User: The target is the DRBM domain of ribonuclease 3 from Albidiferax ferrireducens.

Target sequence: DPKTELQEWLQGRKMNLPLYRVVATLGAAHKQTFDVECEIVELNFLERGIGGSRRAGEQAAAAAMLQTLKA

Starting minibinder sequence: SEEVRERKIRRAKEVGRRMAARFREEAERRARERGEIPRIPLEELDAELLRKLRLVERVAKRLLDKLGAENVTLGDLAIEIIELFKKLADKVFQ

Here is the predicted structure of the unmutated complex.
């Protein structure tokens, strides 16, 4: 679970939790796509993820952030 | 590998530049929107930010050499870089 893993990474380093926000929603009402931004404020890092729900978008953004942090 | 080391140094410098830019933008925003005069002149802030940016490469090289480039993540580098800007924030905004 990327959101949980990212949260644990940040808490282990005594940093604030990531901020998630929906930057866009696309598609018809019954088939929406959510474009979500994940921000680590202390690091000034931003990553984006897309999903069929807000939570799925947040998970995708968190996964992208973890890939960046682990590079 | 040397390629990995050079890539991580480049990425660390990018992180530092973004932190410096954000720092400078916030200082200008406070002066313009809140009427807060920074505790140091903006020209002096720019000089301090340039000094911090020069230190970013040195800090990154030291960490990569100490721990081995393959063992150091961008997250590790970013945490070290934050420390370079910490005292400047106290000086400028307090």
């Amino acid at each position: 679970d990327p959101k949980t893993e990212l949260q644990e990474w940040l808490q282990g380093r005594k940093m604030n939790l990531p901020l998630y926000r929906v930057v866009a929603t696309l598609g018809a009402a019954h088939k929406q796509t959510f474009d979500v931004e994940c921000e680590i404020v202390e690091l000034n890092f931003l990553e984006r993820g897309i999903g069929g729900s807000r939570r799925a978008g947040e998970q995708a953004a968190a996964a992208a952030m973890l890939q960046t942090l682990k590079a | 590998s040397e390629e990995v080391r050079e890539r991580k140094i480049r990425r660390a410098k990018e992180v530092g530049r973004r932190m410096a830019a954000r720092f400078r933008e916030e200082a200008e925003r406070r002066a313009r929107e809140r009427g807060e005069i920074p505790r140091i002149p903006l020209e002096e802030l720019d000089a301090e930010l340039l000094r911090k940016l020069r230190l970013v490469e040195r800090v990154a090289k030291r960490l990569l050499d100490k721990l081995g480039a393959e063992n150091v993540t961008l997250g590790d580098l970013a945490i070290e870089i934050i420390e370079l800007f910490k005292k400047l924030a106290d000086k400028v905004f307090q």

Every structure and outcome discussed here is a computational prediction, not a measurement.

The first variant carries p.Lys8Gly and p.Arg18His in binder helix 1. Lys8 grazes target Ala71, and Arg18 hydrogen-bonds to the backbone of target Asn44. Does it bind less well than the starting design?

Expert: Yes, it is predicted to bind less well, so the starting design remains the incumbent. No reliable binding arrangement emerges. Glycine may loosen the helix, or the shorter histidine may miss the hydrogen bond.

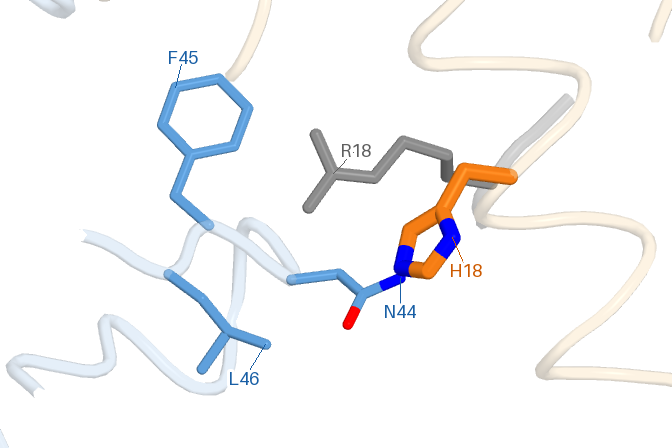
Binder p.Arg18His overlaid on the earlier pose, with the old side chain gray, the new one orange, and target Asn44, Phe45 and Leu46 blue. Dashes in these pictures mark polar contacts in a single prediction; some don't hold up in repeat predictions, and the text doesn't count them.

User: Binder Thr73, in a loop, and Gly75, in helix 3, both hydrogen-bond to the backbone of target Leu69, and Thr73 also rests against target Lys70. Is p.Thr73Tyr with p.Gly75Phe a gain or a loss?

Expert: Seemingly a large loss, with no dependable complex predicted. The two backbones meet here, which probably leaves little room for aromatic rings.

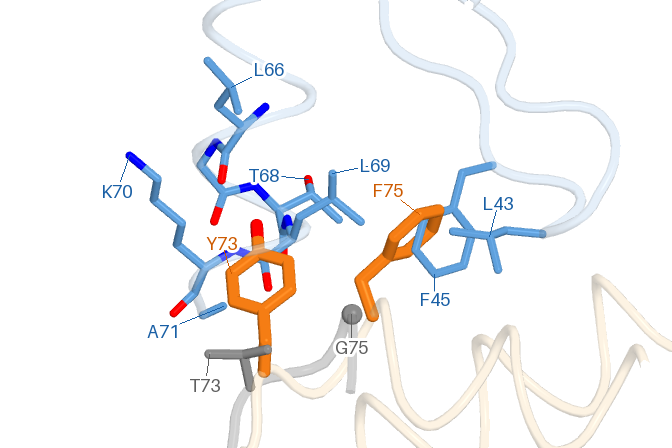
Binder p.Gly75Phe and p.Thr73Tyr overlaid on the earlier pose, beside target Leu43, Phe45 and Leu66 through Ala71.

User: Binder Met19, in helix 1, lies against target Leu43, and Ile79, in helix 3, against target Trp9 and Arg13. Estimate whether p.Met19His with p.Ile79Val improves, impairs or maintains binding.

Expert: It likely improves binding, and this variant becomes the incumbent. His19 hydrogen-bonds to target Asn44, while Val79 lightly brushes target Trp9, Arg13, Met15 and Leu43. A polar partner for the target's strand may help, as may a smaller hydrophobic side chain, but their effects cannot be separated.

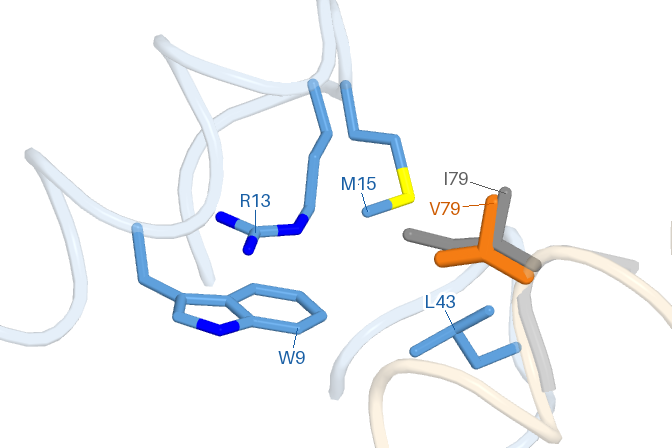
Binder p.Ile79Val with target Trp9, Arg13, Met15 and Leu43.

User: Binder Arg11, in helix 1, skims target Thr68 and Ala71, and Ile82, in helix 3, sits against target Leu43. What do p.Arg11Ile and p.Ile82Tyr do to the strength of the complex?

Expert: They are predicted to strengthen it, and both are carried forward. Ile11 makes no lasting contact, but Tyr82 spans target Met15, Glu42 and Leu43. Binder His19 and Val79 gain packing against target Leu43 and Met15 respectively, and binder Leu74 shifts from target Phae45 to Ala71. The broad ring plausibly covers this partly hydrophobic patch more fully.

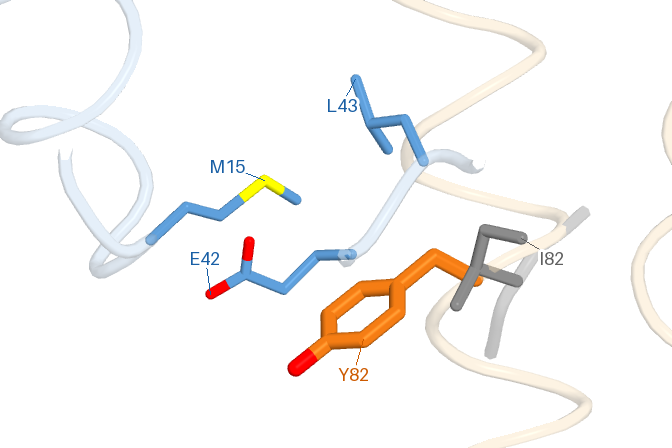
Binder p.Ile82Tyr with target Met15, Glu42 and Leu43.

User: Does a variant with p.Thr73Ile and p.Tyr82Gln bind less well than the incumbent? It replaces that ring and the threonine touching target Leu69 and Lys70.

Expert: Yes, far less well in the prediction, which finds no convincing placement. Isoleucine lacks threonine's hydrogen-bonding hydroxyl, and glutamine offers less nonpolar surface than tyrosine, so two contact points may suffer together.

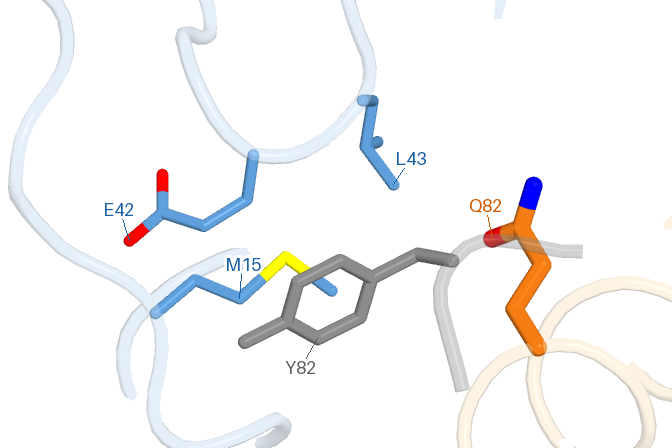
Binder p.Tyr82Gln overlaid on the earlier pose, with target Met15, Glu42 and Leu43.

User: Binder Lys8 still grazes target Ala71, and Arg22, in helix 1, hydrogen-bonds to the backbone of target Val41. Would you call p.Lys8Gly with p.Arg22Glu a gain or a loss?

Expert: A large predicted loss. Gly8 has no stable contact, although Glu22 hydrogen-bonds to target Asn44 and binder Leu74 picks up target Phae45 and Thr68. The acidic target residues Glu39 and Glu42 may repel the glutamate, and glycine may destabilize the helix.

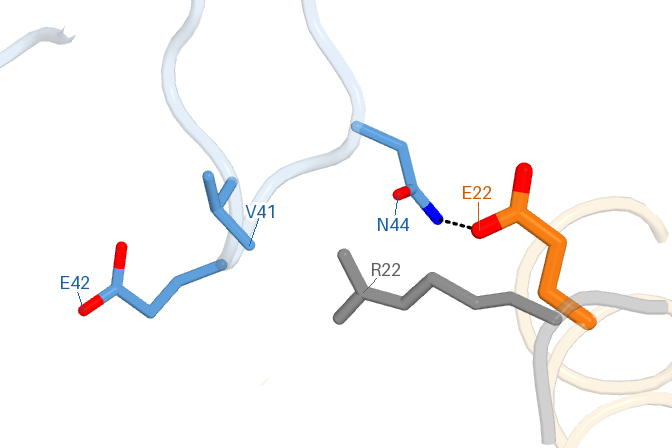
Binder p.Arg22Glu with target Val41, Glu42 and Asn44.

User: Estimate the effect of p.Lys8Glu with p.Arg18His. In the incumbent, Lys8 only brushes target Ala71, and Arg18 target Asn44 and Phae45.

Expert: It is expected to impair binding severely. Glu8 has no regular partner, His18 leans on target Asn44, and packing against target Leu43 passes from binder His19 to Val79. These contacts hardly explain so large a drop, though losing two positive charges might contribute.

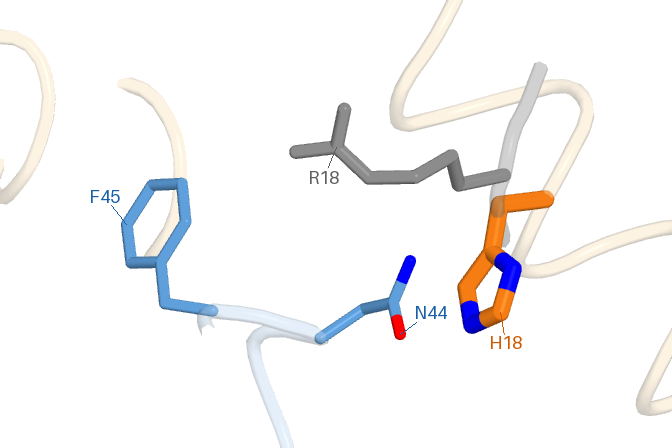
Binder p.Arg18His with target Asn44 and Phe45.

User: What do p.Lys8Ile and p.Thr73Tyr do to the complex? They replace the lysine near target Ala71 and the threonine that bonds to target Leu69 and touches Lys70.

Expert: They weaken the modelled complex greatly. Ile8 makes no lasting contact, and Tyr73 still meets target Lys70 but loses the hydrogen bond. Binder Leu74 gains target Phae45, and binder Val79 replaces His19 against target Leu43. Tyrosine's hydroxyl probably sits too far out to stand in for threonine's.

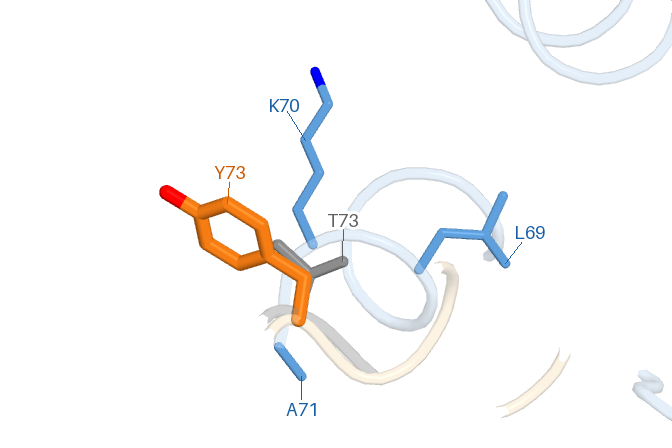
Binder p.Thr73Tyr with target Leu69, Lys70 and Ala71.

User: Binder Arg18 skims target Asn44 and Phe45, while Arg22 bonds to the backbone of target Val41. Does the variant with p.Arg18Glu and p.Arg22Tyr bind less well?

Expert: Yes, its predicted binding is weaker. Glu18 just reaches target Asn44, and Tyr22 finds no consistent partner. Losing the hydrogen bond and the positive charge near an acidic stretch of target are both plausible causes.

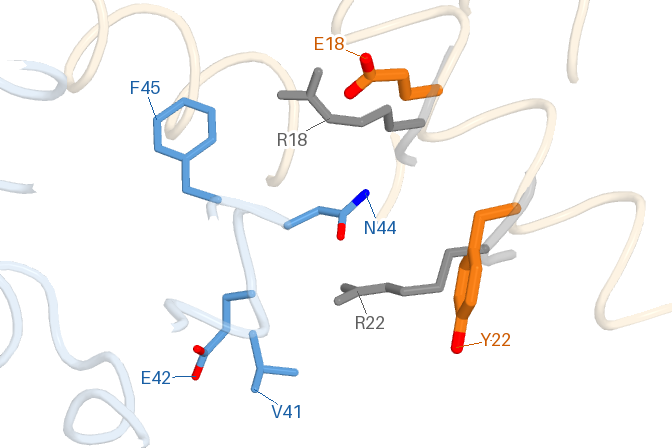
Binder p.Arg22Tyr and p.Arg18Glu with target Val41, Glu42, Asn44 and Phe45.

User: In binder helix 1, Val15 rests on target Phae45 and His19 on target Leu43. Is p.Val15Ala with p.His19Leu a gain or a loss, in your view?

Expert: Seemingly a loss, going by the prediction. Ala15 falls out of contact and Leu19 only grazes target Glu42, though binder Val79 gains target Leu43. Alanine is probably too short to reach the phenyl ring, and leucine's side chain cannot hydrogen-bond.

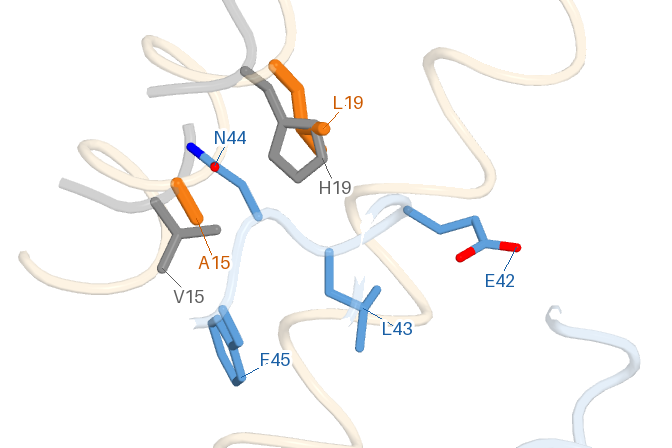
Binder p.His19Leu and p.Val15Ala with target Glu42, Leu43, Asn44 and Phe45.

User: Binder Gly75 bonds backbone to backbone with target Leu69, and Val79 contacts target Met15. Estimate whether p.Gly75Lys with p.Val79Ile improves, impairs or maintains binding.

Expert: It likely impairs binding badly, and the predicted placement is uncertain. Isoleucine is accommodated at position 79 in the starting design, so crowding by Lys75 is the stronger suspect.

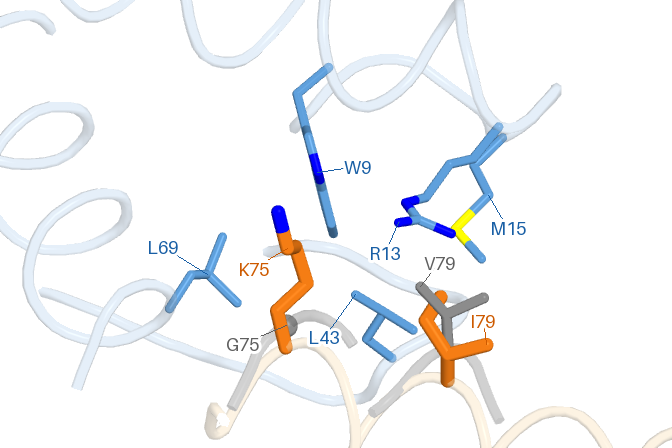
Binder p.Val79Ile and p.Gly75Lys with target Trp9, Arg13, Met15, Leu43 and Leu69.

User: Neither Glu2 nor Ile11, in binder helix 1, keeps contact with the target. What do p.Glu2Arg and p.Ile11Arg do to the strength of the complex?

Expert: They strengthen it in the prediction, giving a new incumbent. Arg2 has no stable contact, and the restored Arg11 skims target Thr68 and Ala71. Binder Arg18 now lies against target Asn44, His19 bonds to the backbone of target Leu43, and Leu74 moves its packing from target Ala71 to Phae45. Binder Arg22 releases target Val41. Added positive charge may help, but the mutated residues' own contacts explain little.

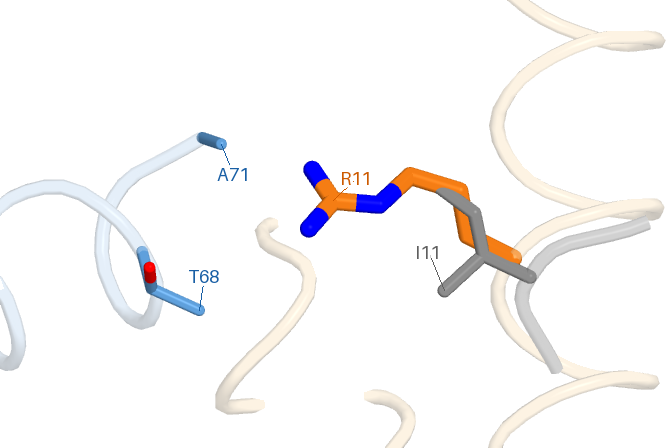
Binder p.Ile11Arg with target Thr68 and Ala71.

User: Binder Arg22 now forms a salt bridge with target Glu39 and a hydrogen bond with Asn44. Binder Leu74, in helix 3, touches target Phae45 and shares a backbone hydrogen bond with Ala71. Does p.Arg22Tyr with p.Leu74Phe bind less well than the incumbent?

Expert: Yes, it is computed to bind far less well. Phe74 keeps those contacts and adds packing on target Thr68 and Ala71, and binder Val79 gains target Trp9. However, Tyr22 merely brushes target Asn44, binder Arg18 loses its packing there, and binder His19 loses its hydrogen bonds. Extra packing apparently cannot replace that polar network.

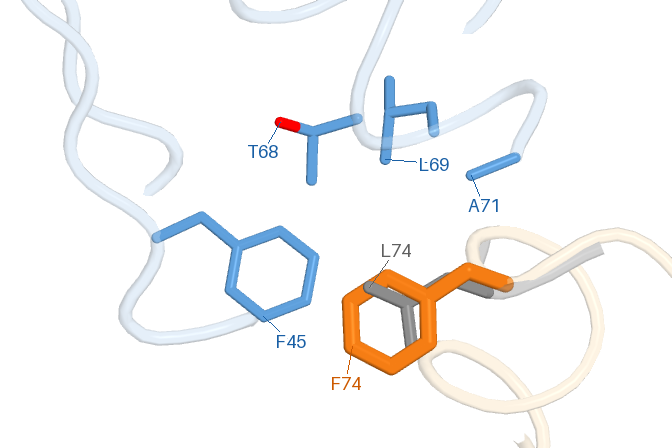
Binder p.Leu74Phe with target Phe45, Thr68, Leu69 and Ala71.

User: Binder Arg2 has no regular partner, while His19 hydrogen-bonds to target Leu43 and Asn44. Is p.Arg2Glu with p.His19Asn a gain or a loss?

Expert: Seemingly neither: the prediction is a wash, and the incumbent stays. Glu2 has no partner either, and Asn19 lightly touches target Glu42, Leu43 and Asn44. This suggests that neither Arg2 nor the histidine's hydrogen bonds are indispensable.

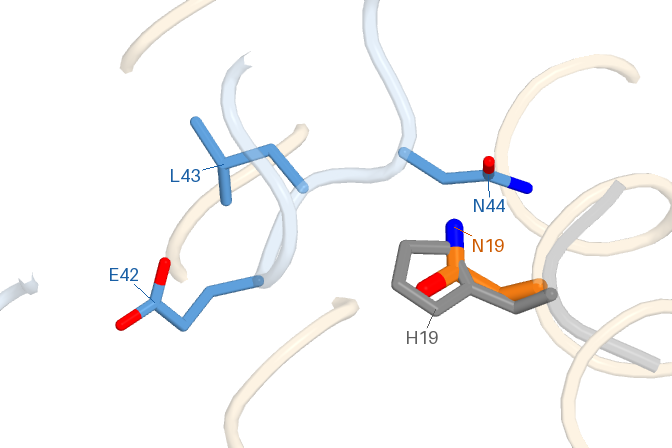
Binder p.His19Asn with target Glu42, Leu43 and Asn44.

User: Estimate the effect of p.Lys61Glu with p.Leu74Met. Lys61, in binder helix 2, makes no lasting contact, and Leu74 meets target Phae45 and Ala71.

Expert: It likely maintains predicted binding, and the incumbent is kept. Met74 retains the backbone bond and packs against target Ala71 instead of Phae45. A flexible hydrophobic side chain seems an adequate substitute for leucine.

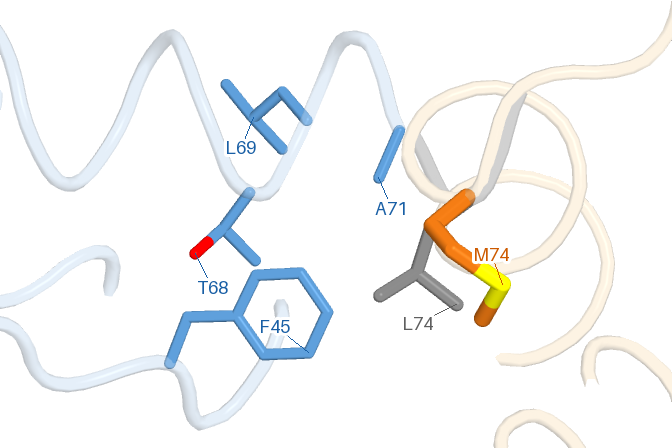
Binder p.Leu74Met with target Phe45, Thr68, Leu69 and Ala71.

User: Binder Arg22 engages target Glu39 and Asn44, and Thr73 engages target Leu69 and Lys70. What do p.Arg22Asn and p.Thr73Ile do to the complex?

Expert: They are predicted to weaken it sharply, leaving no trustworthy arrangement. Asparagine cannot form the salt bridge, and isoleucine has no hydroxyl. Each variant replacing Thr73 so far fares much worse, which implicates that position without isolating it.

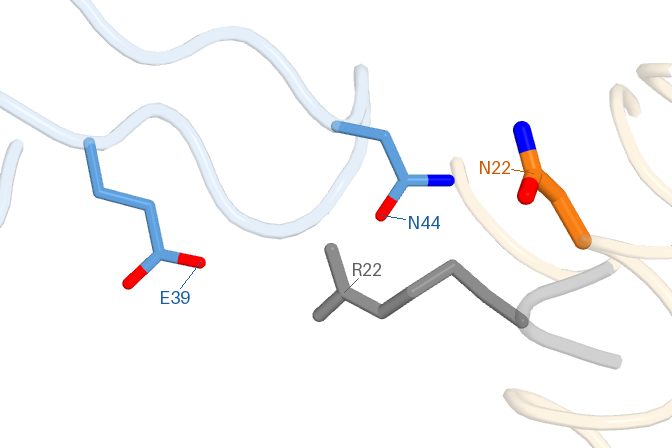
Binder p.Arg22Asn overlaid on the earlier pose, with target Glu39 and Asn44.

User: In binder helix 3, Leu74 meets target Phe45 and Ala71, and Ala78 nestles against target Leu43 and Phe45. Does the variant with p.Leu74His and p.Ala78Phe bind less well?

Expert: Yes, far less well as modelled, with no clear docking position. Phenylalanine probably overfills the alanine's space, while histidine brings polarity to a hydrophobic patch.

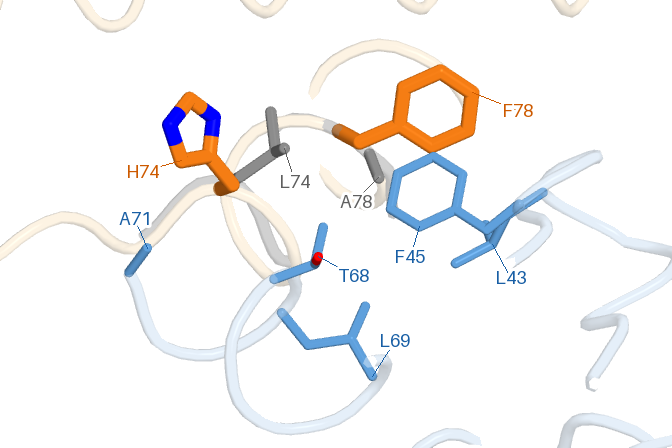
Binder p.Leu74His and p.Ala78Phe with target Leu43, Phe45, Thr68, Leu69 and Ala71.

User: Binder Gly75 still bonds to target Leu69, and Val79 rests on target Met15. Would p.Gly75Leu with p.Val79Ala be a gain or a loss?

Expert: Seemingly a large loss, with no credible complex predicted. Leucine may hold the backbones apart, as phenylalanine and lysine may at this position, and alanine may fall short of target Met15.

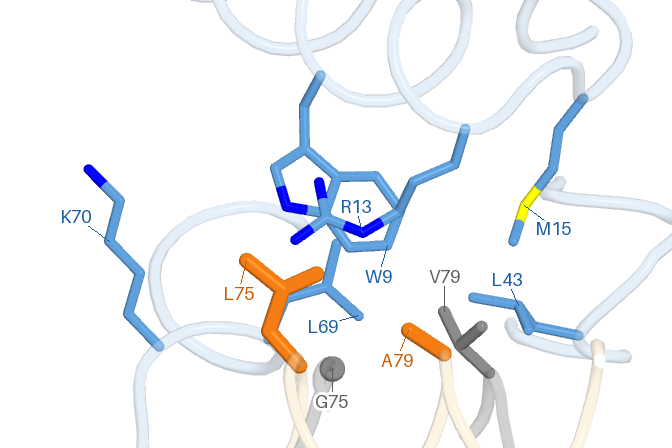
Binder p.Gly75Leu and p.Val79Ala with target Trp9, Arg13, Met15, Leu43, Leu69 and Lys70.

User: Binder Arg22 pairs with target Glu39 and Asn44, and Tyr82 covers target Met15, Glu42 and Leu43. Estimate whether p.Arg22His with p.Tyr82Lys improves, impairs or maintains binding.

Expert: It is expected to maintain binding, so the incumbent stands. His22 lies against target Asn44, and Lys82 covers the same residues as tyrosine, although binder Val79 loses target Met15. Lysine's long hydrocarbon stem may substitute for the ring, and the salt bridge appears dispensable in this combination.

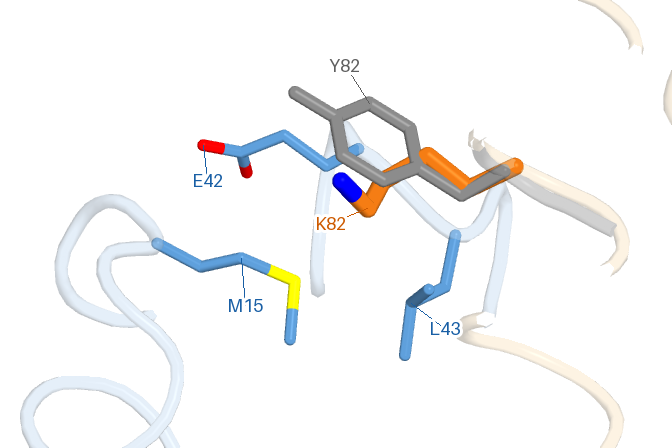
Binder p.Tyr82Lys with target Met15, Glu42 and Leu43.

User: Which design is best overall, and what does this target want from a binder?

Expert: The best is the incumbent: SREVRERKIRRAKEVGRRHAARFREEAERRARERGEIPRIPLEELDAELLRKLRLVERVAKRLLDKLGAENVTLGDLAVEIYELFKKLADKVFQ

It differs from the start by p.Glu2Arg, p.Met19His, p.Ile79Val and p.Ile82Tyr. It is predicted to bind far better, with a confidently modelled interface.

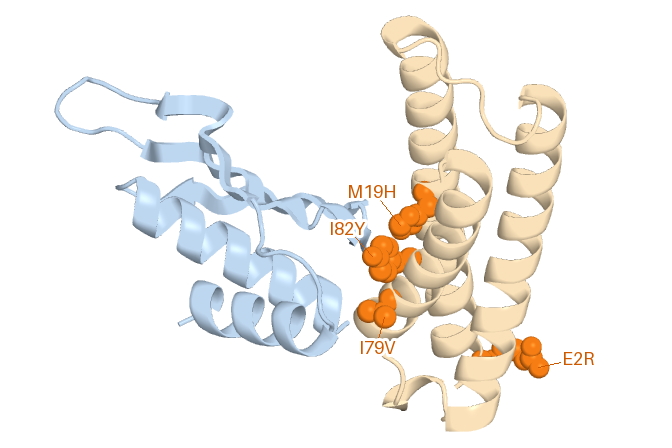
The whole final complex, with the target pale blue, the binder pale orange and the side chains that differ from the start as orange spheres.

Because the mutations come in pairs, preferences at single positions are inferences. The predictions favor a close backbone approach to target Leu69 and Ala71, using binder Thr73 for its short hydrogen-bonding side chain, leucine or methionine at 74, and glycine at 75.

They favor compact hydrophobic residues, binder Val15, Ala78 and Val79, over target Phe45, Leu43 and Met15. Binder position 82 does best with a long side chain, tyrosine or lysine, reaching across target Met15, Glu42 and Leu43.

Around target Asn44, they favor polar or positive partners: binder Arg18, histidine or asparagine at 19, and arginine or histidine at 22. Binder Lys8 seems worth keeping despite its slight contact, since every variant replacing it fares worse.

The predictions disfavor bulk at binder positions 75 and 78, rings at 74, replacement of Thr73, glutamate at 18 or 22, and tyrosine at 22.